Side-chain substitutions in an antibody Fv directed at a Micromonospora immunity protein

An aspartate at the very end of the target sequence marked the edge of a site otherwise rich in leucine, valine and proline. The target was a contact-dependent growth inhibition system immunity protein from Micromonospora, or possibly one domain of it. All structures and effects reported here were predicted by a model, and none was tested experimentally.

Target: MATIEQLERSVWPDPGSDASFLVTRCAHLRRKPLAEFTVEDLRMMLGQEIGVPALLPLAVQVLLRDPLVEGDYYPGDLLSNVLRLPD

Starting Fv: VH: QVQLVQSGAEMKKPGSSVKVSCKASGGTSSRYLLDWVRQAPGQGLEWMGGIISIFGAAKYAEKFQGRLTITADRATNTAYMELSSLRFEDTAIYYCARWEVYKGLIIPGAYWGQGTLVTVSS VL: DIVMTQSPLSLPVTPGEPASISCRSNQSLLHSNGNRYVNWYLQRPGQSPQVLIYFGSNRAPGVPDRFSGSGSGTDFTLKISRVEAEDVGVYYCMQISHTPYTFGPGTKVDIK

This is the structural model for those sequences.
């Protein structure tokens, strides 16, 4: 049940109680087992460029099954975030 | 404006292989999704498979599984298809078609190459 | 595999008049999110296909507004409000819901 936190061997400070939804969710997702990641989890984290080495292979496998898979925004929103990643 | 330029026409014997290239120009990203689609003379369009250039992850229509290989070279922004064990019915124009993001939506087949005629005859 | 059909297969038109092309699938292409997983492409004589409509009703960049897509579920329509001479060619619908992606057989639009 590996998490990004475990694989990177890096513990982020807890976000403050007034942190945005995005900041809070990304911090939470760093502690989420990779096997439990949803399409939206992948879309959000890759869009923020968090955990890319761990998440990109998972995202590519999801996209191979359906490149138009949708997180919360539109068909292909995961694909769009993957294609926008820096080299 | 993205342009996709394909390699030239090929004359092949049954049982041989053909490799067709598709090079993107116009300052495009090395990260893309690209399909191969063929069209037999006088016939409609047939999706063969596609590739996500990141990690070279490809998916194939079942009828081509085992004889079609799709690859991508991100350094040269060039995708390839190789079709082996060619048969007479593989005579067709082969197109590459690249997906694009536009206003937050994905457009499959937003840009197409000019096509590559592959003729299989004895 | 999802089977796509088109009607009519041949459509002679007079410039200035409307045209309508039907596309039907053997499975619903309407996703629970409301999006329609069908595209339309035009292949002019001697040319590569070009996208006209994506996700049922969205016009691709540069496509004139005389082209429109509609429909839901298993039935989809491409309309040309006023046909121009440059609109001749073969129109294909394509489902993008499940691999293998499949095209309709094409509708050849010609000037009569």
């Amino acid at each position: 049940m590996a998490t990004i936190e475990q694989l990177e061997r890096s513990v982020w400070p807890d976000p403050g109680s007034d942190a945005s939804f995005l900041v809070t969710r990304c911090a939470h997702l760093r502690r989420k087992p990779l096997a439990e990641f949803t399409v939206e989890d992948l879309r959000m984290m890759l869009g923020q460029e968090i955990g890319v080495p761990a998440l990109l292979p998972l995202a590519v496998q999801v996209l191979l099954r359906d490149p138009l898979v949708e997180g919360d925004y539109y068909p292909g929103d995961l694909l769009s975030n993957v294609l926008r990643l820096p080299d | 404006q993205v342009q996709l330029v394909q390699s030239g026409a090929e004359m092949k014997k049954p049982g041989s292989s053909v490799k067709v290239s598709c090079k993107a120009s116009g300052g495009t990203s090395s990260r893309y999704l690209l399909d191969w689609v063929r069209q037999a003379p006088g016939q409609g369009l047939e999706w063969m498979g596609g590739i996500i250039s990141i990690f070279g992850a490809a998916k194939y229509a079942e009828k081509f599984q085992g004889r079609l290989t799709i690859t991508a070279d991100r350094a040269t922004n060039t995708a390839y298809m190789e079709l082996s064990s060619l048969r007479f019915e593989d005579t067709a124009i082969y197109y590459c078609a690249r997906w694009e993001v536009y206003k937050g939506l994905i457009i499959p087949g937003a840009y197409w190459g000019q096509g590559t005629l592959v003729t299989v005859s004895s | 595999d999802i089977v796509m059909t088109q009607s009519p297969l041949s459509l002679p038109v007079t410039p200035g008049e409307p045209a309508s092309i039907s596309c039907r699938s053997n499975q619903s292409l309407l996703h629970s999110n409301g999006n329609r997983y069908v595209n339309w492409y035009l292949q002019r004589p001697g040319q590569s296909p070009q996208v006209l409509i994506y996700f049922g009703s969205n016009r691709a960049p540069g496509v004139p507004d005389r082209f429109s897509g509609s429909g839901s579920g298993t039935d989809f329509t491409l309309k040309i409000s006023r046909v121009e001479a440059e609109d001749v060619g073969v129109y294909y619908c394509m489902q993008i819901s499940h691999t293998p992606y499949t095209f309709g057989p094409g509708t050849k639009v010609d000037i009569k």

Binder residues are labelled HC (heavy chain) or LC (light chain) and numbered sequentially along each chain. Initially, HC CDR1 reached the target's terminal Asp87, HC CDR2 covered the helix spanning Leu56 to Arg65, and HC CDR3 and the LC surrounded target Leu68 and Pro75. Each mutant was made from, and compared with, the incumbent, the best design up to that point.

(1) The first mutant carried glycine in place of both HC Arg31 and LC Asn33. The arginine had packed against target Leu83 and Leu85, hydrogen-bonded to the Leu85 backbone and formed a salt bridge with Asp87. The asparagine had hydrogen-bonded to target Glu70. As we read the prediction, the pair was a large loss for binding. No reliable complex emerged. Removing two polar anchors was the likely cause, though their shares could not be separated.

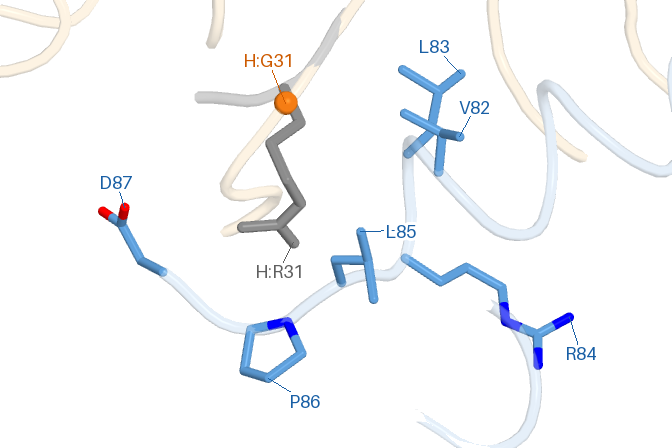
Glycine in place of HC Arg31 near target Leu83, Leu85 and Asp87, with the old side chain gray, the new residue orange and the target blue. These views use one predicted model apiece and draw its polar contacts as dashes; the text follows the consensus of the predictions, so the two can differ.

(2) Aspartate was put in place of HC Leu105, a CDR3 residue resting against target Tyr74. With this substitution, the complex was expected to be far less stable. The model could not place the mutant with confidence. A carboxylate is costly to remove from water and probably suited this aromatic neighbour poorly.

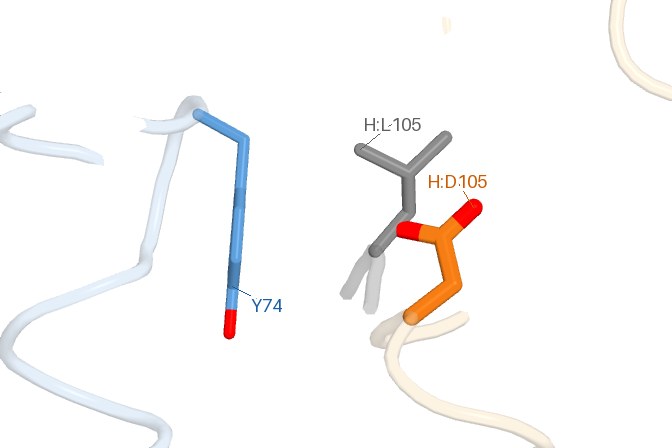
Aspartate in place of HC Leu105 beside target Tyr74, with the mutant laid onto the earlier design's pose.

(3) This mutant had lysine in place of HC Arg31, the partner of target Asp87, and proline in place of HC Ile106, which had contacted target Leu68, Gly76, Leu79 and Ser80. The predicted binding outcome was a gain, and both substitutions entered the incumbent. Lysine kept the salt bridge and hydrogen-bonded to the backbone of target Leu85 and Pro86. Proline gave up Ser80, which now formed a hydrogen bond with the HC Gly104 backbone. Proline may have stiffened CDR3 in a useful shape, but neither substitution was tested alone.

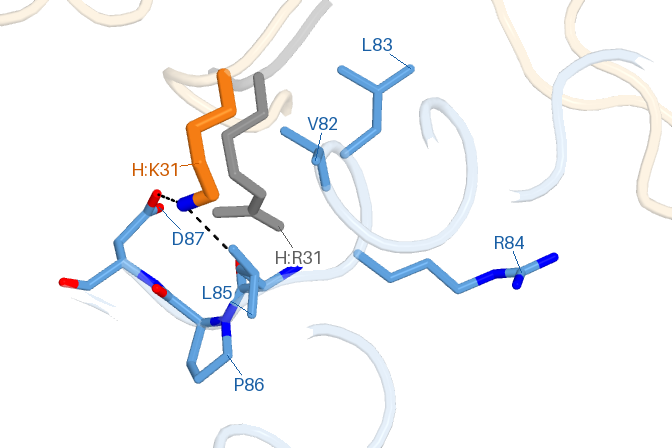
Lysine in place of HC Arg31 beside target Leu85, Pro86 and Asp87.

(4) Isoleucine was tried in place of HC Phe55, which lay against target Leu56, Pro57 and Val60 from CDR2. Our model estimated that this diminished binding. Isoleucine reached the same residues, but HC Ile54 lost target Val60, and CDR3 lost contacts with Tyr74 and Ser80. Branching close to the backbone may have shifted how the Fv sat.

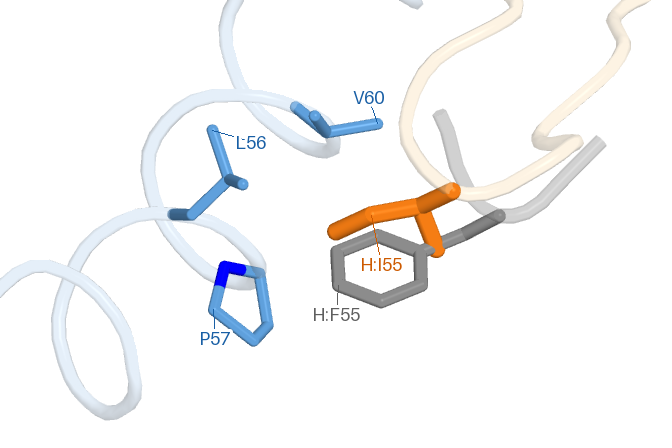
Isoleucine in place of HC Phe55 beside target Leu56, Pro57 and Val60.

(5) The next mutant had isoleucine in place of HC Tyr32, a CDR1 residue that only grazed target Leu83. In our reading, the model showed a severe loss for binding. No dependable binding arrangement was found. So faint a contact did not explain this, and the ring may instead have supported the Fv's own loops.

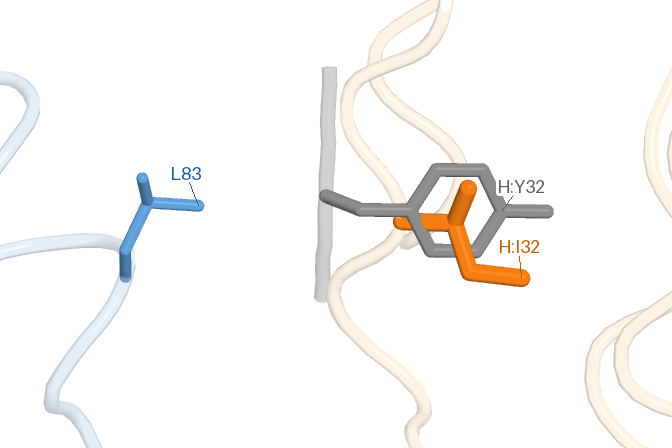
Isoleucine in place of HC Tyr32 near target Leu83.

(6) Alanine in place of HC Ile54 was combined with glutamate in place of HC Ala57. The old residues had touched target Leu56 and Val60, and target Leu64, respectively. Given both substitutions, the complex was predicted to be much less stable. Ala54 held no consistent contact, Glu57 lay against target Val60 and Leu64, and HC Phe55 lost Pro57. Both reduced nonpolar packing and a charge against the greasy helix face could have contributed.

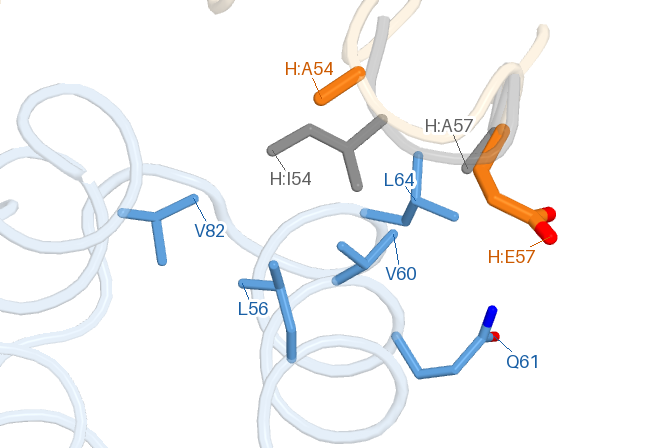
Alanine in place of HC Ile54 and glutamate in place of HC Ala57 near target Leu56, Val60 and Leu64.

(7) Threonine was placed at HC position 58, where alanine had made only marginal contact with target Leu64. Against the incumbent, the computed binding outcome was a wash, and the substitution was not kept. Threonine was equally peripheral, which probably explained the tolerance, although HC Ile52 lost target Val60 and HC Pro106 lost Leu68.

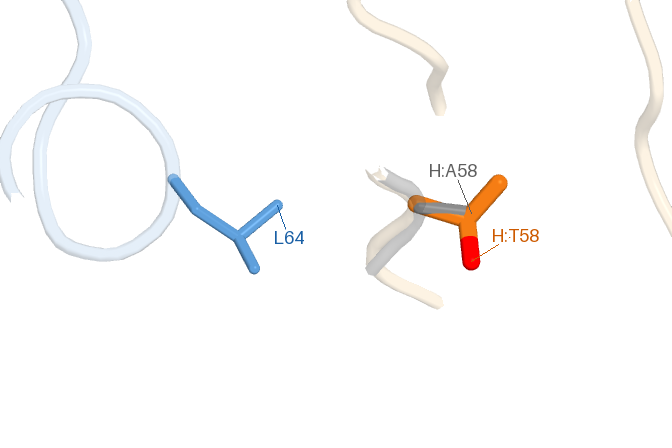
Threonine in place of HC Ala58 near target Leu64.

(8) Arginine returned in place of HC Lys31, alongside leucine in place of HC Ile52. The lysine had engaged target Leu85, Pro86 and Asp87, and the isoleucine Val60, Leu63 and Leu64. Our model estimated that binding was essentially unchanged, so the incumbent stood. Arginine kept the salt bridge and regained target Leu83 while losing Pro86, and leucine lost Leu64. Unless opposing effects cancelled, either basic residue served at 31 and either aliphatic isomer at 52.

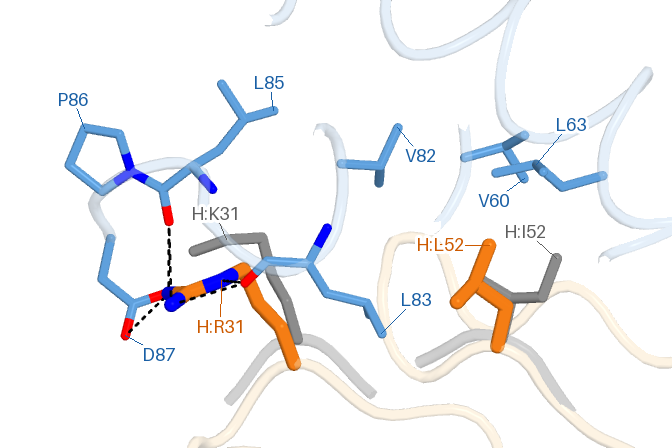
Arginine in place of HC Lys31 and leucine in place of HC Ile52, with target Val60, Leu63, Leu85 and Asp87.

(9) This mutant carried tyrosine in place of HC Lys59 and isoleucine in place of HC Leu105. The lysine had packed on target Leu64 and hydrogen-bonded to the Arg65 backbone, and the leucine had touched Tyr74 and Pro75. We read the prediction as a loss for binding. Tyrosine kept Leu64 and reached target Pro67 but lacked the hydrogen bond, while isoleucine retained only Tyr74. The missing bond was one possible cause, although contacts also shifted in both directions elsewhere.

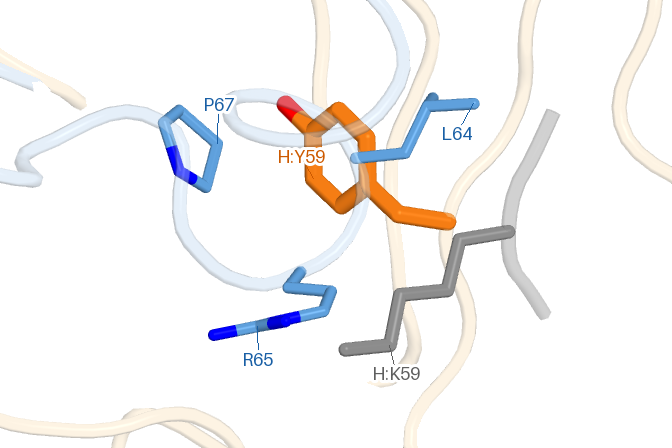
Tyrosine in place of HC Lys59 beside target Leu64, Arg65 and Pro67.

(10) Asparagine was introduced in place of HC Ser30, which had hydrogen-bonded to target Asp87. With this substitution, the complex was expected to be more stable, and the mutant became the incumbent. Asparagine only brushed Asp87, HC Leu33 picked up target Leu79, and LC Asn35 lost Pro75. These contacts did not clearly explain the gain, but the serine's hydrogen bond appeared dispensable.

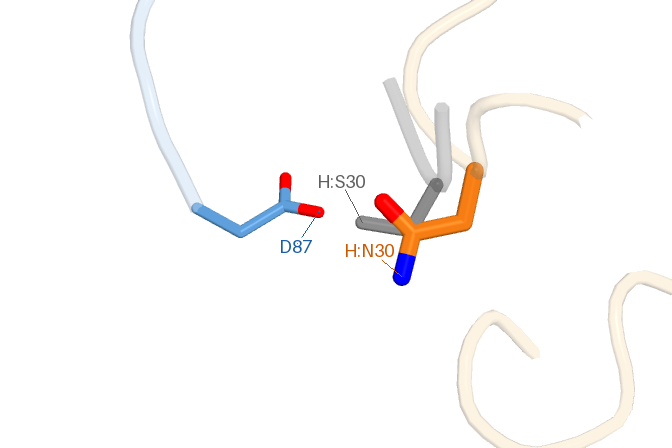
Asparagine in place of HC Ser30 near target Asp87.

(11) Glycine was tried in place of HC Leu33, the CDR1 residue contacting target Pro67 and Leu79. The modelled binding outcome was a heavy loss. The mutant yielded no trustworthy complex. Deleting the side chain probably left a cavity against nonpolar surface and may also have loosened the loop.

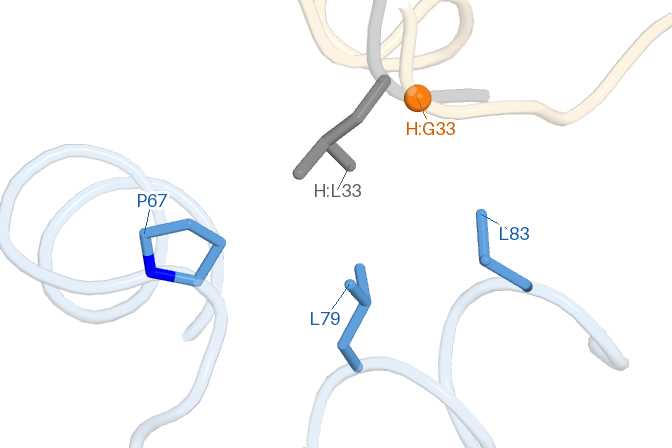
Glycine in place of HC Leu33 near target Pro67, Leu79 and Leu83.

(12) Leucine was put in place of both HC Ala57, which lay against target Leu64, and LC Ile96, a CDR3 residue packed on target Leu68. Our model estimated that the pair weakened binding. Leu57 added target Val60, but Leu96 hardly reached Leu68, and HC Pro106 lost it too. Looser packing around Leu68 or crowding at position 57 could have been responsible.

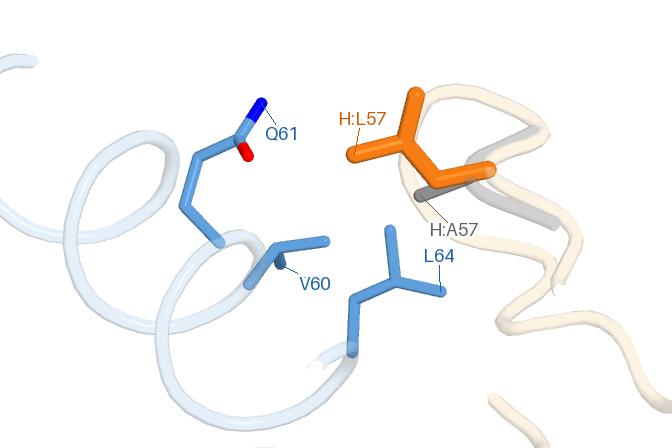
Leucine in place of HC Ala57 beside target Val60 and Leu64.

(13) Aspartate in place of HC Leu105 was paired with glutamine in place of LC Tyr37. In the incumbent, the leucine touched target Pro75 and the tyrosine, in CDR1, touched Leu68. As we interpreted the model, this was a large loss for binding. Both new side chains made only glancing contacts, and LC Phe55 lost target Pro75. The aspartate had been very damaging alone in mutant 2, so the glutamine's effect remained unknown.

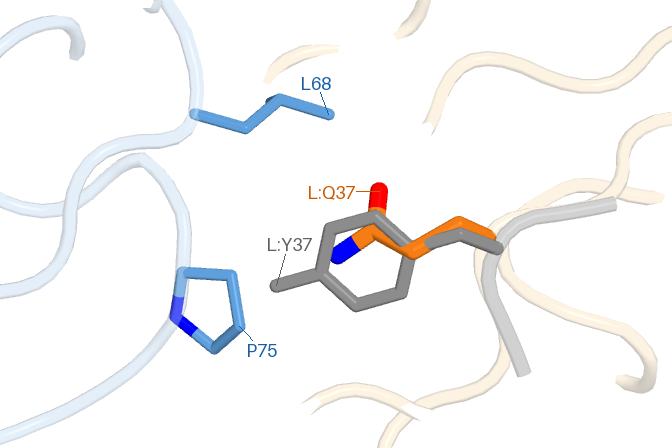
Glutamine in place of LC Tyr37 near target Leu68 and Pro75.

(14) Glutamine was tested in place of HC Leu33, the neighbour of target Pro67 and Leu79. Given this substitution, the complex was predicted to be far less stable. Glutamine kept Pro67 but not Leu79, and new contacts elsewhere with target Tyr74 and Pro75 did not compensate. Together with the glycine result, this suggested that the position needed nonpolar character as well as bulk.

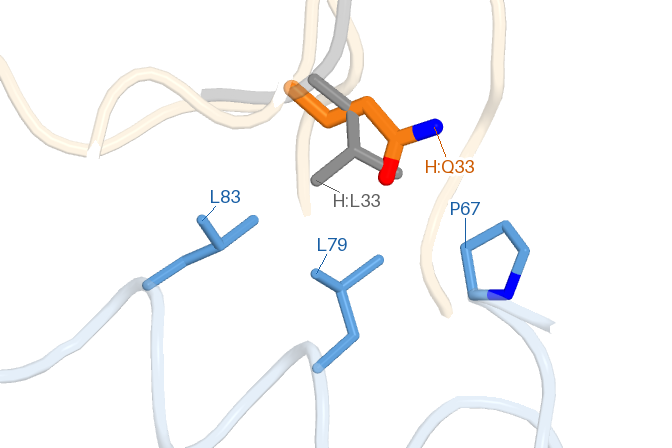
Glutamine in place of HC Leu33 near target Pro67, Leu79 and Leu83.

(15) This mutant had leucine in place of HC Phe55, which had covered target Leu56, Pro57 and Val60, and isoleucine in place of HC Leu105, which had touched Pro75. The predicted binding outcome was a gain, and both substitutions were kept. Leu55 retained Pro57 and Val60, while Ile105 only skimmed the target. HC Ile54 traded target Val60 for Val82, and the HC Gly104 backbone gained a hydrogen bond to Tyr74, although HC Leu33 lost Leu79 and HC Pro106 lost Leu68. The loops may have settled more favorably, but neither substitution could be credited alone.

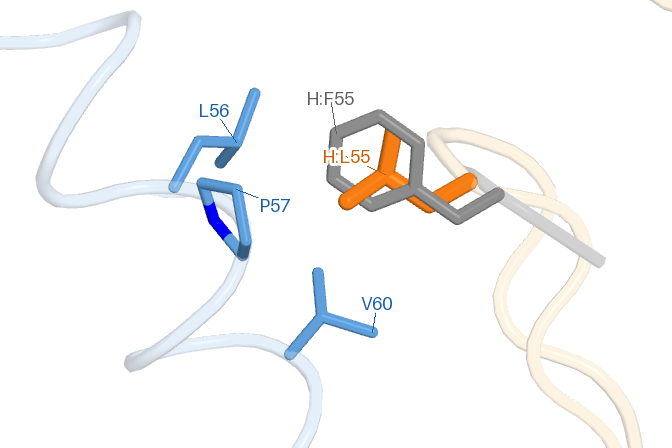
Leucine in place of HC Phe55 beside target Leu56, Pro57 and Val60.

Mutant 15 was the best design overall, with a confidently modelled interface and far better predicted binding than the start. It carried HC Asn30, Lys31, Leu55, Ile105 and Pro106, with the LC unchanged.

Final Fv: VH: QVQLVQSGAEMKKPGSSVKVSCKASGGTSNKYLLDWVRQAPGQGLEWMGGIISILGAAKYAEKFQGRLTITADRATNTAYMELSSLRFEDTAIYYCARWEVYKGIPIPGAYWGQGTLVTVSS VL: DIVMTQSPLSLPVTPGEPASISCRSNQSLLHSNGNRYVNWYLQRPGQSPQVLIYFGSNRAPGVPDRFSGSGSGTDFTLKISRVEAEDVGVYYCMQISHTPYTFGPGTKVDIK

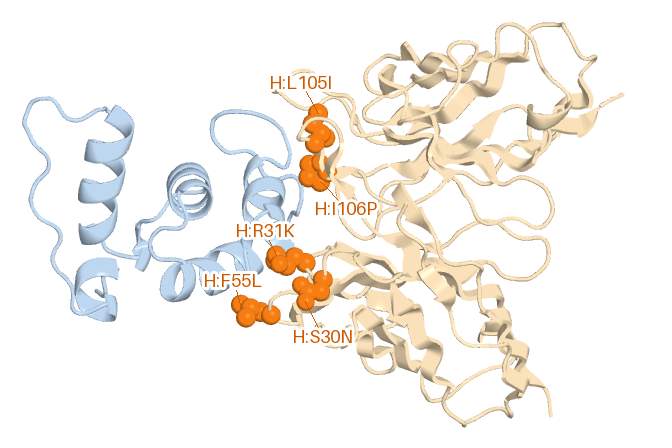
The final complex, with the target pale blue, the binder pale orange and the side chains that differ from the start as orange spheres.

The predictions favored a mostly nonpolar interface with polar anchors at its edges. The target helix from Leu56 to Leu64 suited aliphatic residues at HC 52, 54 and 55, with alanine at 57 and lysine at 59. Target Pro67 called for leucine at HC 33. HC Trp99, never varied, covered target Pro67, Leu68 and Leu79, while LC Tyr37, Phe55 and Ile96 enclosed Leu68. HC CDR3 did best with a nonpolar residue at 105 and proline at 106, with the Gly104 backbone bonded to target Tyr74 and Ser80. At the edges, target Asp87 paired with a basic residue at HC 31 and framework Arg74, and target Glu70 with LC Asn33.

The clearest substitutions to avoid were glycine or glutamine at HC 33, aspartate at HC 105, and isoleucine at HC 32 or 55. The predictions also disfavored removing the HC 31 and LC 33 side chains together, and shrinking HC 54 while placing a charge at HC 57.